# Editing a minibinder against a YaeF/YiiX family amidase

The target is a permuted papain-like amidase of the YaeF/YiiX C92 family from Prevotellaceae, possibly a single domain of the enzyme. Its site combines strands with neighboring loops and presents both nonpolar and charged side chains.

Target sequence: MVGVINLFCGCQTTRQRAANGMLIATERHLKTGDLLFAFDPRGNAITAVTSGVQGLKIDHVGIVLKDKKQVVVAEATSRKGVILTPLAEFLTHNTIPGDRYPSVVRGRLKTNFDEAVLRTRVNHYLGLPYDSLYMPDDSAMYCSELVQKCYVSKGGKAIFPTIPMSFHDASGQITPYWKAFYAQRHKAVPEGMSGTNPGQLSRDSVLKISALPSY

Starting binder, 93 residues: SDDDLADFFKNLDDEFIEKFVDEVADDEEQKEILRRRLYRQDSRVRLFLLERDIRLEDATDEDFEEFLDENEEYRKFYDAIQVGDFDDFYKAL

Predicted starting complex, target first:
């Protein structure tokens, strides 16, 4: 039994070896506190009303936490809420079918931040459900909200601001998707309410944005 | 030097992509393949420019030529666009 399985796996190792090499290079480049911004070139309801760095259609963000031998991404996901995702799984999930390279860029703070508070707050929020309504309260969490609430300077001030949320596209209209989304849930669109989005975070001047290694 | 590079890369928006795939492919599967490749090419050039601290609106034909020189797969696809022959790109899937 085991020998047959090993022969089958051996036929597919070339692509796996290239993916492993890129993963190792990425792990070496990452530090605790780095942000990973995911984008979808085809766009979606989030990117229709937001704008990312270099015009990238950024729709998600996670927090890199690195220990001795493991790199994980703290993220608020629609399926599982606030979780720790192994880096390899995060990168695979954010790779468009047929593409070799993840649709992910790294954001690194140009200034110091309080890593101990970052880790404490991430741990505090683990297990919270996803905030599909994008509300500011702490009972549920969306991706960029997790980032905004976890990053403080060593002086204790929040590093990332909140902004008035906008659900308008470039034409100045609230999109049909968001109108329907909130109407179906018997809620008003929370236009102007304090919040964040991952595109706005990716454009913050306190971050140096870089591509991931492509070796 | 080819002024067409900047025109192509700076105008690769959703409207252009839909018109292009509708014109060159009749099969919905082929249209989706070309859409994904065009979106990927757009994303990859934006990442290339980002690493060099170049905004898309400031990029020159020389910048786009360098992108293609460093990225053979995207050179091949760009060349296929210029001659209208995508046979090699449908078989890869």
């Amino acid at each position: 039994m085991v020998g047959v399985i090993n022969l089958f796996c051996g036929c597919q190792t070339t692509r796996q070896r290239a993916a492993n090499g890129m993963l190792i290079a990425t792990e070496r480049h990452l530090k605790t506190g780095d942000l990973l911004f995911a984008f979808d070139p085809r766009g979606n309801a989030i990117t229709a009303v937001t704008s990312g760095v270099q015009g990238l259609k950024i729709d998600h963000v996670g927090i890199v936490l690195k220990d001795k031998k493991q790199v994980v991404v703290a993220e608020a996901t629609s399926r599982k809420g606030v979780i720790l995702t192994p880096l390899a799984e995060f990168l695979t999930h954010n790779t468009i079918p047929g593409d070799r390279y993840p649709s992910v860029v790294r954001g690194r703070l140009k200034t110091n931040f309080d890593e101990a508070v970052l880790r404490t707050r991430v741990n505090h929020y683990l297990g919270l459900p996803y905030d599909s309504l994008y509300m500011p309260d702490d009972s549920a969490m969306y991706c960029s909200e997790l980032v905004q609430k976890c990053y403080v300077s060593k002086g204790g001030k929040a590093i990332f601001p909140t902004i008035p949320m906008s659900f308008h596209d470039a034409s100045g209209q609230i999109t049909p998707y968001w109108k329907a989304f909130y109407a179906q849930r018997h809620k008003a669109v929370p236009e102007g309410m304090s919040g964040t989005n991952p595109g706005q975070l990716s454009r913050d001047s306190v971050l140096k944005i870089s591509a991931l290694p492509s070796y | 030097s080819d002024d067409d590079l900047a025109d192509f890369f700076k105008n690769l928006d959703d409207e252009f992509i839909e018109k292009f795939v509708d014109e060159v492919a009749d099969d919905e599967e082929q249209k989706e393949i070309l859409r994904r490749r065009l979106y990927r090419q757009d994303s990859r050039v934006r990442l290339f420019l980002l690493e060099r601290d170049i905004r898309l609106e400031d990029a020159t034909d020389e910048d786009f030529e360098e992108f293609l020189d460093e990225n053979e797969e995207y050179r091949k696809f760009y060349d296929a666009i210029q001659v209208g022959d995508f046979d090699d790109f449908y078989k890869a899937l």

All structures and outcomes here are computed predictions, untested by experiment. Each variant edits the best binder so far, called the parent, and is compared with it.

## 1. R46→Y

Binder R46, in helix 3, hydrogen-bonds to the backbone of target Q54 and rests against target L56. Scoring R46→Y suggests poorer predicted binding. The variant has no reliable placement, perhaps because a rigid ring cannot reproduce arginine's flexible reach to the backbone.

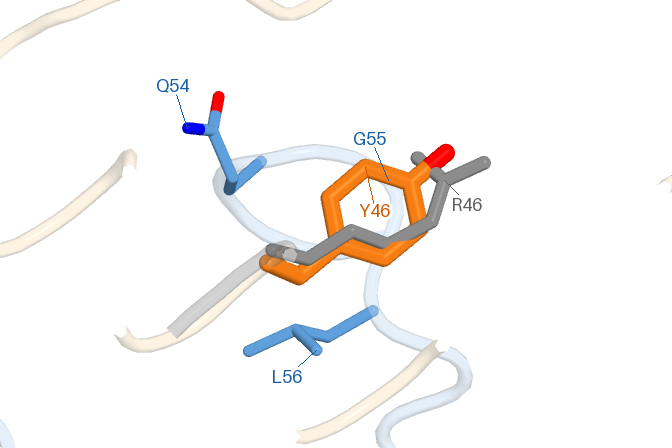
R46→Y overlaid on the parent's pose, with the old side chain gray, the new one orange, and target Q54, G55 and L56 blue. Throughout, dashed lines are the polar contacts of just the one model drawn; the description keeps to bonds found in a majority of the models.

## 2. R46→H

Histidine now replaces the same arginine beside target Q54 and L56. Relative to the parent, R46→H is predicted to disfavor complex formation. Its docking is uncertain; histidine may be too short to keep the hydrogen bond.

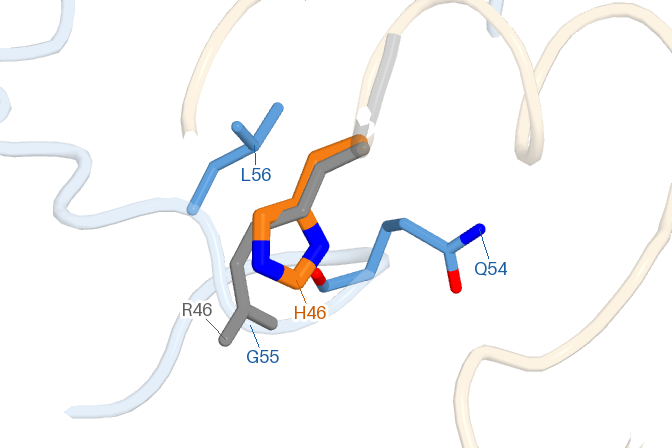
R46→H overlaid on the parent's pose, beside target Q54, G55 and L56.

## 3. R37→Q

Binder R37, in helix 3, has no lasting target contact. Set against the parent, the R37→Q variant is about equal in predicted binding and is not kept. Glutamine also finds no partner. The salt bridge from binder E32 to target R42 disappears, apparently at little cost.

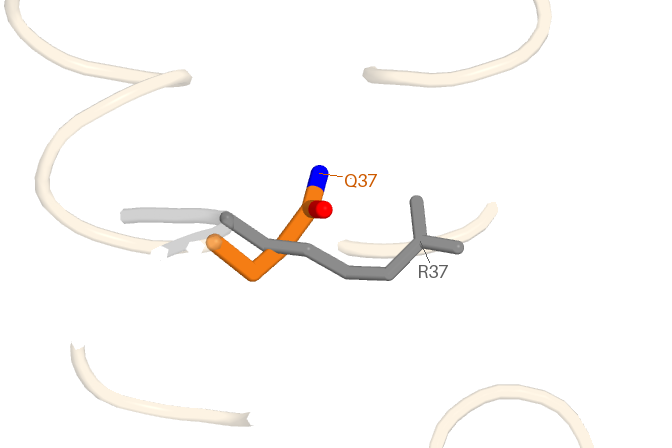
R37→Q, with no target residue near enough to draw.

## 4. R46→S

Serine puts a small polar group where arginine meets target Q54 and L56. The R46→S edit seems to hurt predicted binding. No dependable complex emerges. Since both rings and a small residue fall short, arginine's length and hydrogen-bonding tip probably matter.

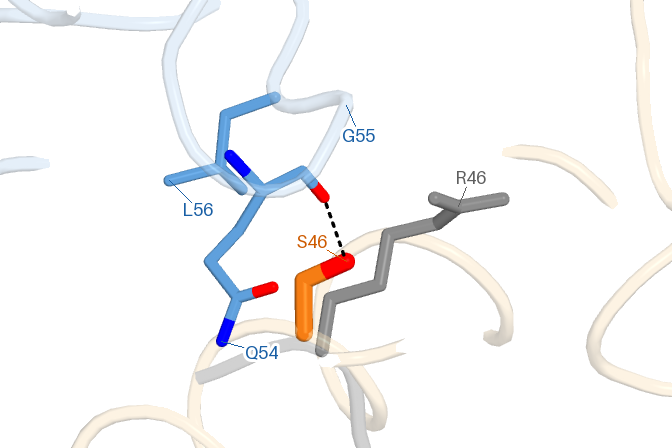
R46→S beside target Q54, G55 and L56.

## 5. K31→Y, L47→V and F89→M

Binder L47, in helix 3, touches target F39, while binder K31 (helix 3) and F89 (helix 6) lack stable target contacts. The prediction for K31→Y, L47→V and F89→M: a worse binder. Its placement is unresolved. Altered packing at the interface or within the binder could be responsible, but no edit is isolated.

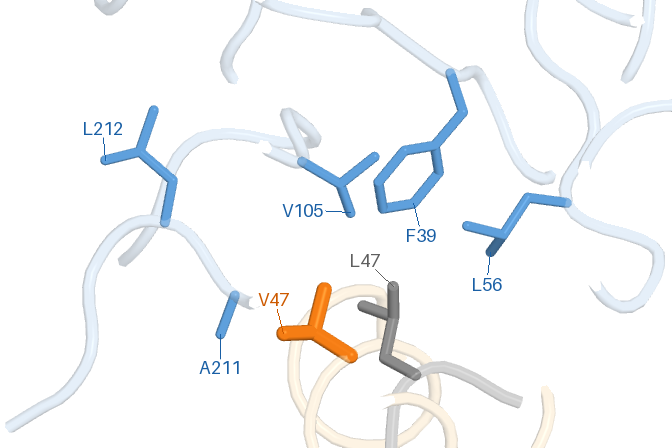
L47→V among target F39, L56, V105, A211 and L212.

## 6. D14→Y

Binder D14, in helix 2, forms a salt bridge with target K57. Scoring D14→Y suggests weaker predicted binding. The new contacts are uncertain, but neutral tyrosine cannot supply the charge pair, which likely explains the loss.

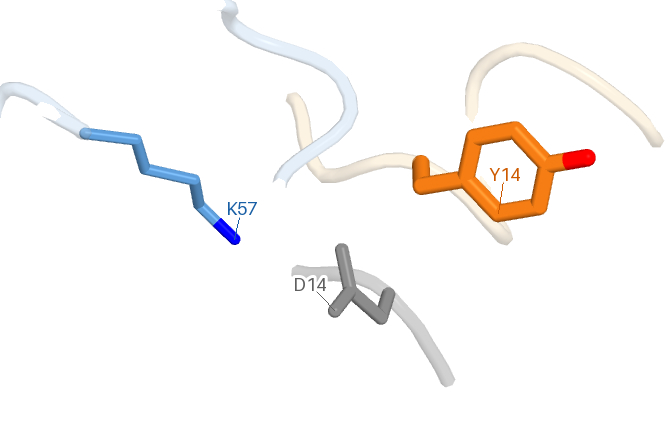
D14→Y beside target K57.

## 7. E51→A

Binder E51, in helix 3, lies against target A211 and hydrogen-bonds to its backbone. Relative to the parent, E51→A is expected to disfavor complex formation. No clear binding mode appears, plausibly because alanine's methyl group cannot accept that hydrogen bond.

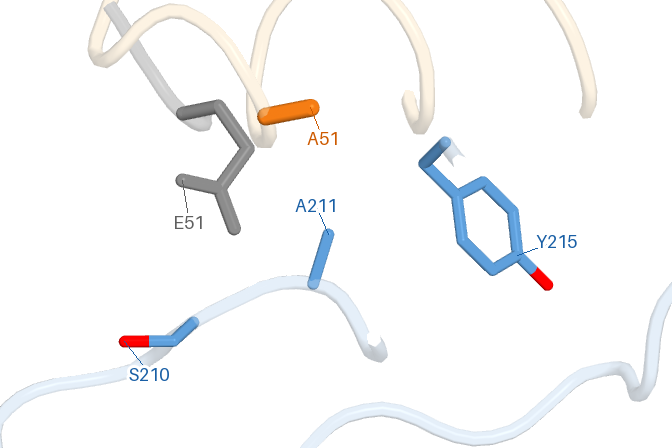
E51→A near target S210, A211 and Y215.

## 8. L56→F

Binder L56, in the loop after helix 3, only grazes target Q54. Set against the parent, the L56→F variant is superior in predicted binding and becomes the new parent.

The backbones of binder F56 and R46 both gain hydrogen bonds to target Q54. Phenylalanine may therefore act indirectly, settling the main chain into a shape that suits this glutamine.

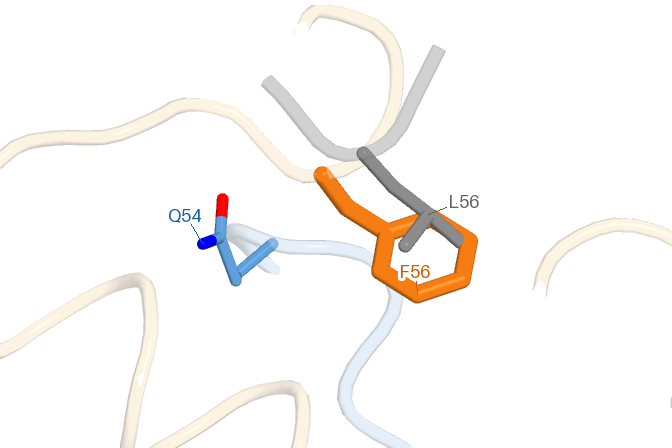
Binder L56→F beside target Q54.

## 9. R36→T, L50→F and D53→Y

In helix 3, binder R36 brushes target P97, and binder L50 contacts target Q54, V105 and I209. Binder D53, in the following loop, forms a salt bridge with target K208. Together, R36→T, L50→F and D53→Y seem to hurt predicted binding greatly. The variant cannot be placed reliably. Crowding at position 50 and the lost charge are both possible causes.

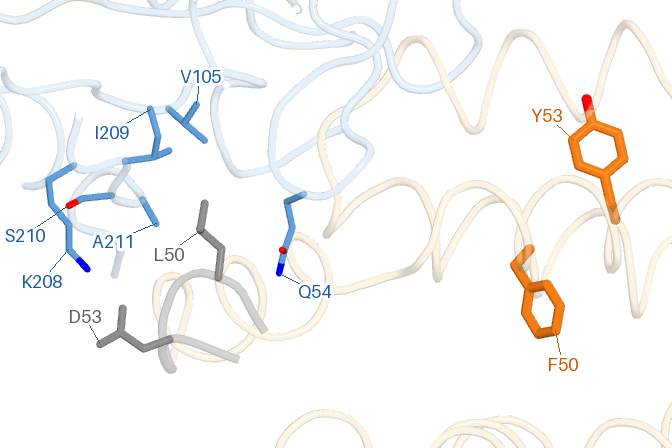
L50→F and D53→Y overlaid on the parent's pose, near target Q54, V105, K208 and I209.

## 10. S43→I

Binder S43, in helix 3, sits against target P41. The prediction for S43→I: essentially no change in binding, so serine stays. Isoleucine reaches target F39 as well, while target R42 loses both its salt bridge to binder E32 and its unfavorable closeness to binder R35. These effects may cancel.

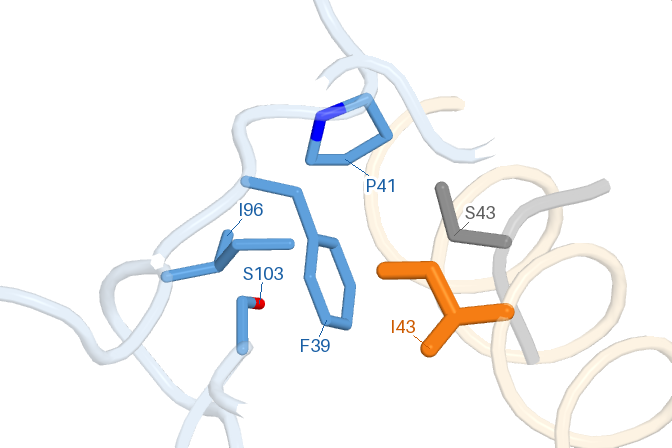
S43→I among target F39, P41, I96 and S103.

## 11. D53→W

Tryptophan replaces the loop aspartate that pairs with target K208. Scoring D53→W suggests far poorer predicted binding. No trustworthy arrangement emerges. This lone edit marks position 53 as sensitive, although the cause could be lost charge, added bulk or both.

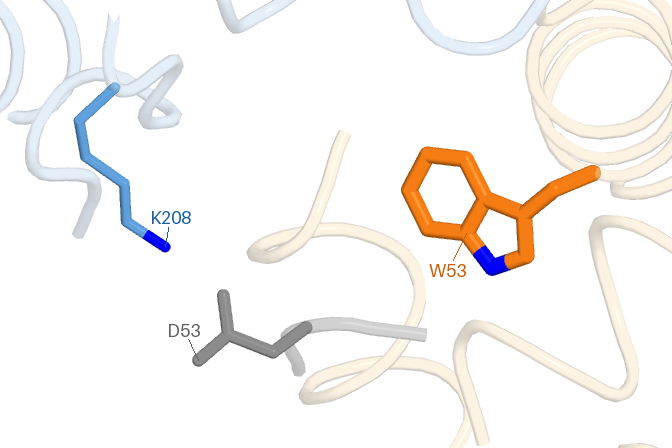
D53→W overlaid on the parent's pose, beside target K208.

## 12. R35→H, D53→N and F56→Y

Binder R35, in helix 3, lies near the similarly charged target R42. Binder D53 pairs with target K208, and the backbone of binder F56 bonds to target Q54. Relative to the parent, R35→H, D53→N and F56→Y are predicted to strongly disfavor complex formation. The docking is undefined. Asparagine keeps aspartate's size without its charge, hinting that charge matters here, though the other edits may contribute.

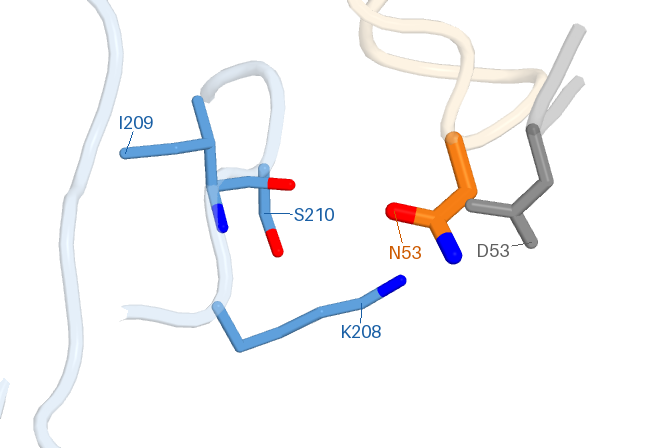
D53→N overlaid on the parent's pose, near target K208, I209 and S210.

## 13. Y39→S

Binder Y39, in helix 3, leans on target P41 and R42. Set against the parent, the Y39→S variant is far superior in predicted binding. It becomes the parent, retaining L56→F.

Serine keeps both contacts, and binder R35 now also packs against target R42. A smaller side chain may let the helix fit this target loop more comfortably, though the contacts alone hardly explain so large a gain.

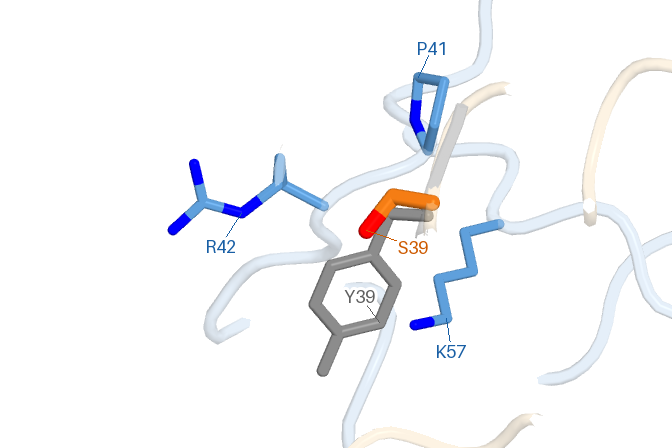
Y39→S near target P41, R42 and K57.

## 14. R35→E, R44→W and L47→V

Along helix 3, binder R35 presses against the positive target R42, binder R44 skims target Y101, and binder L47 touches target F39. Together, R35→E, R44→W and L47→V seem to help predicted binding, and all pass into the new parent.

Binder E35 turns a likely repulsion into a salt bridge with target R42. Binder W44 spreads across target F39, Y101, P102, S103 and Y215, a ring-rich patch that should suit tryptophan. Binder V47 meets target F39, L56, V105 and Y215, and binder R40 gains contact with target P41. No single edit can take the credit: L47→V also appears in the poorer variant 5.

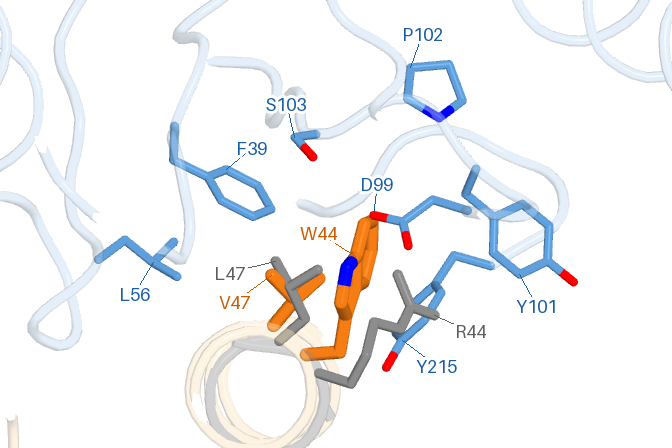
R44→W and L47→V among target F39, L56, Y101, P102, S103 and Y215.

## 15. D88→A

Binder D88, in helix 6, makes no persistent target contact. The prediction for D88→A: no appreciable change in binding, so the parent stands. Alanine likewise has no partner, consistent with a position outside the interface.

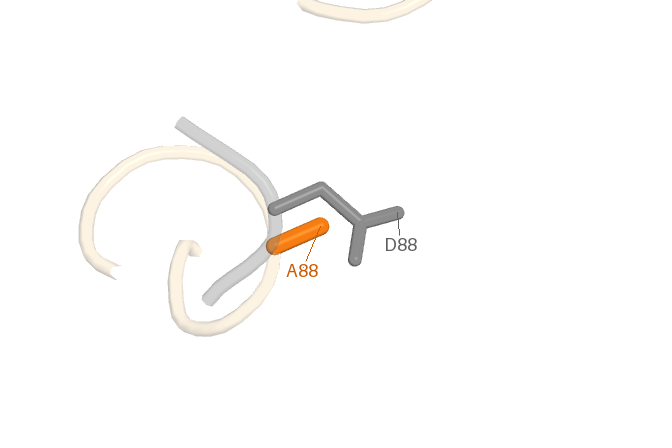
D88→A, with no target residue near enough to draw.

## 16. R40→L, V47→I and L49→H

In helix 3, binder R40 touches target P41 and forms a salt bridge with target D99. Binder V47 occupies the nonpolar patch around target F39, and binder L49 grazes target Q54. Scoring R40→L, V47→I and L49→H suggests much poorer predicted binding. The binder docks differently, with none of the new residues steadily engaging the target. The missing salt bridge or crowding at position 47 might drive the shift.

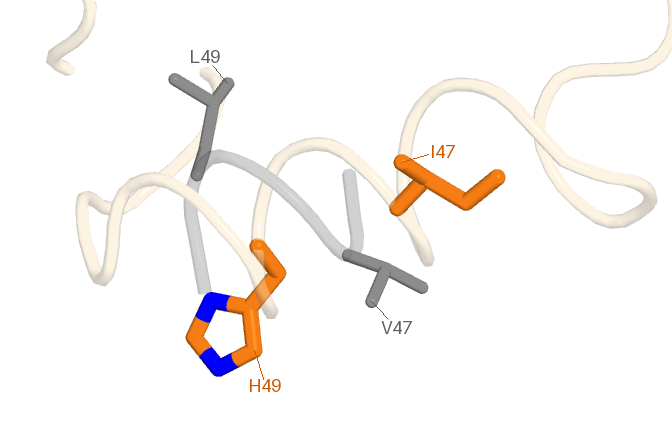
V47→I and L49→H, with the parent overlaid on the new pose and no target residue near enough to draw.

## 17. R46→V, F48→Y and R55→L

Binder R46 engages target Q54 and L56. Binder F48, also in helix 3, lacks a steady partner, while binder loop residue R55 brushes target Q54. Relative to the parent, R46→V, F48→Y and R55→L are expected to sharply disfavor complex formation. No convincing placement results. Given the earlier single edits, losing R46 probably contributes.

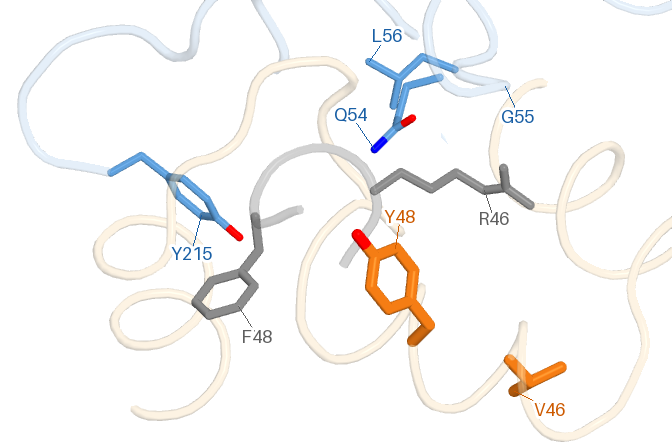
R46→V and F48→Y overlaid on the parent's pose, near target Q54, G55, L56 and Y215.

## 18. R36→I, S43→F and F48→V

Binder R36 lightly touches target R42, I96 and P97, binder S43 meets target F39 and P41, and binder F48 has no stable target contact. Set against the parent, the variant with R36→I, S43→F and F48→V is far inferior in predicted binding. Its contacts are unresolved. Position 43 tolerates isoleucine in an earlier parent, but phenylalanine may be too large, or the other edits may disturb the helix.

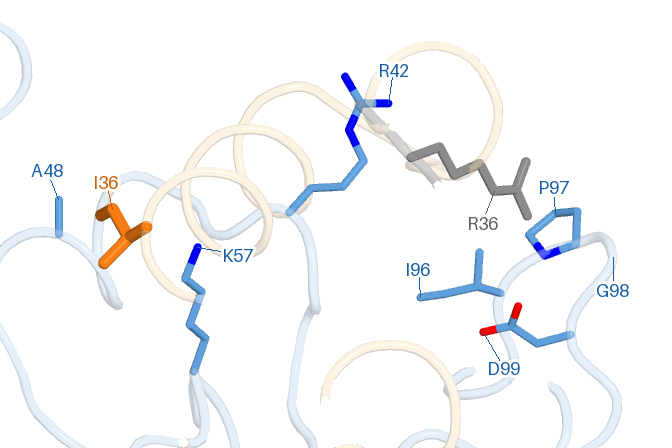
R36→I overlaid on the parent's pose, near target R42, I96, P97 and D99.

## The resulting design

Variant 14 is the best overall, carrying R35→E, Y39→S, R44→W, L47→V and L56→F. Its predicted binding is far better than the starting binder's, and its interface is modelled with confidence.

Final sequence: SDDDLADFFKNLDDEFIEKFVDEVADDEEQKEILERRLSRQDSWVRVFLLERDIRFEDATDEDFEEFLDENEEYRKFYDAIQVGDFDDFYKAL

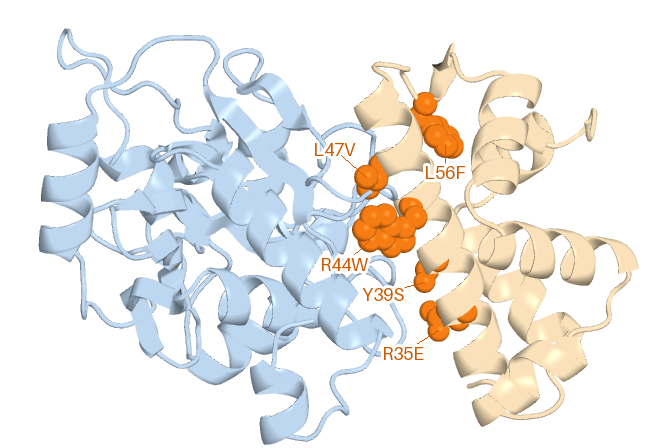
The whole final complex, with the target pale blue, the binder pale orange, and side chains that differ from the start as orange spheres.

## What this target wants from a binder

The predictions favor an interface carried by helix 3 and the following loop. Its center is nonpolar: binder W44 and V47, adopted together with E35, cover the patch around target F39 and Y215, while binder L50 lies against target I209. Facing target P41 and R42, small serine is much preferred to tyrosine at binder position 39, and position 43 accepts serine or isoleucine.

Around this center, the predictions favor complementary charges: binder D14 for target K57, binder E32 and E35 for target R42, binder D53 for target K208, and binder R40 for target D99. The E32 pairing appears dispensable. Binder R46 and E51 provide long polar side chains that reach the target backbone at Q54 and A211, respectively. The binder's own backbone at I54 and F56 also bonds to target Q54, with phenylalanine preferred to leucine at position 56.

The edits to avoid are those that replace binder R46 or remove the acids at positions 14, 51 and especially 53. Bulky rings at 43 or 50 and loss of R40 also deserve caution, although that evidence comes only from combined edits.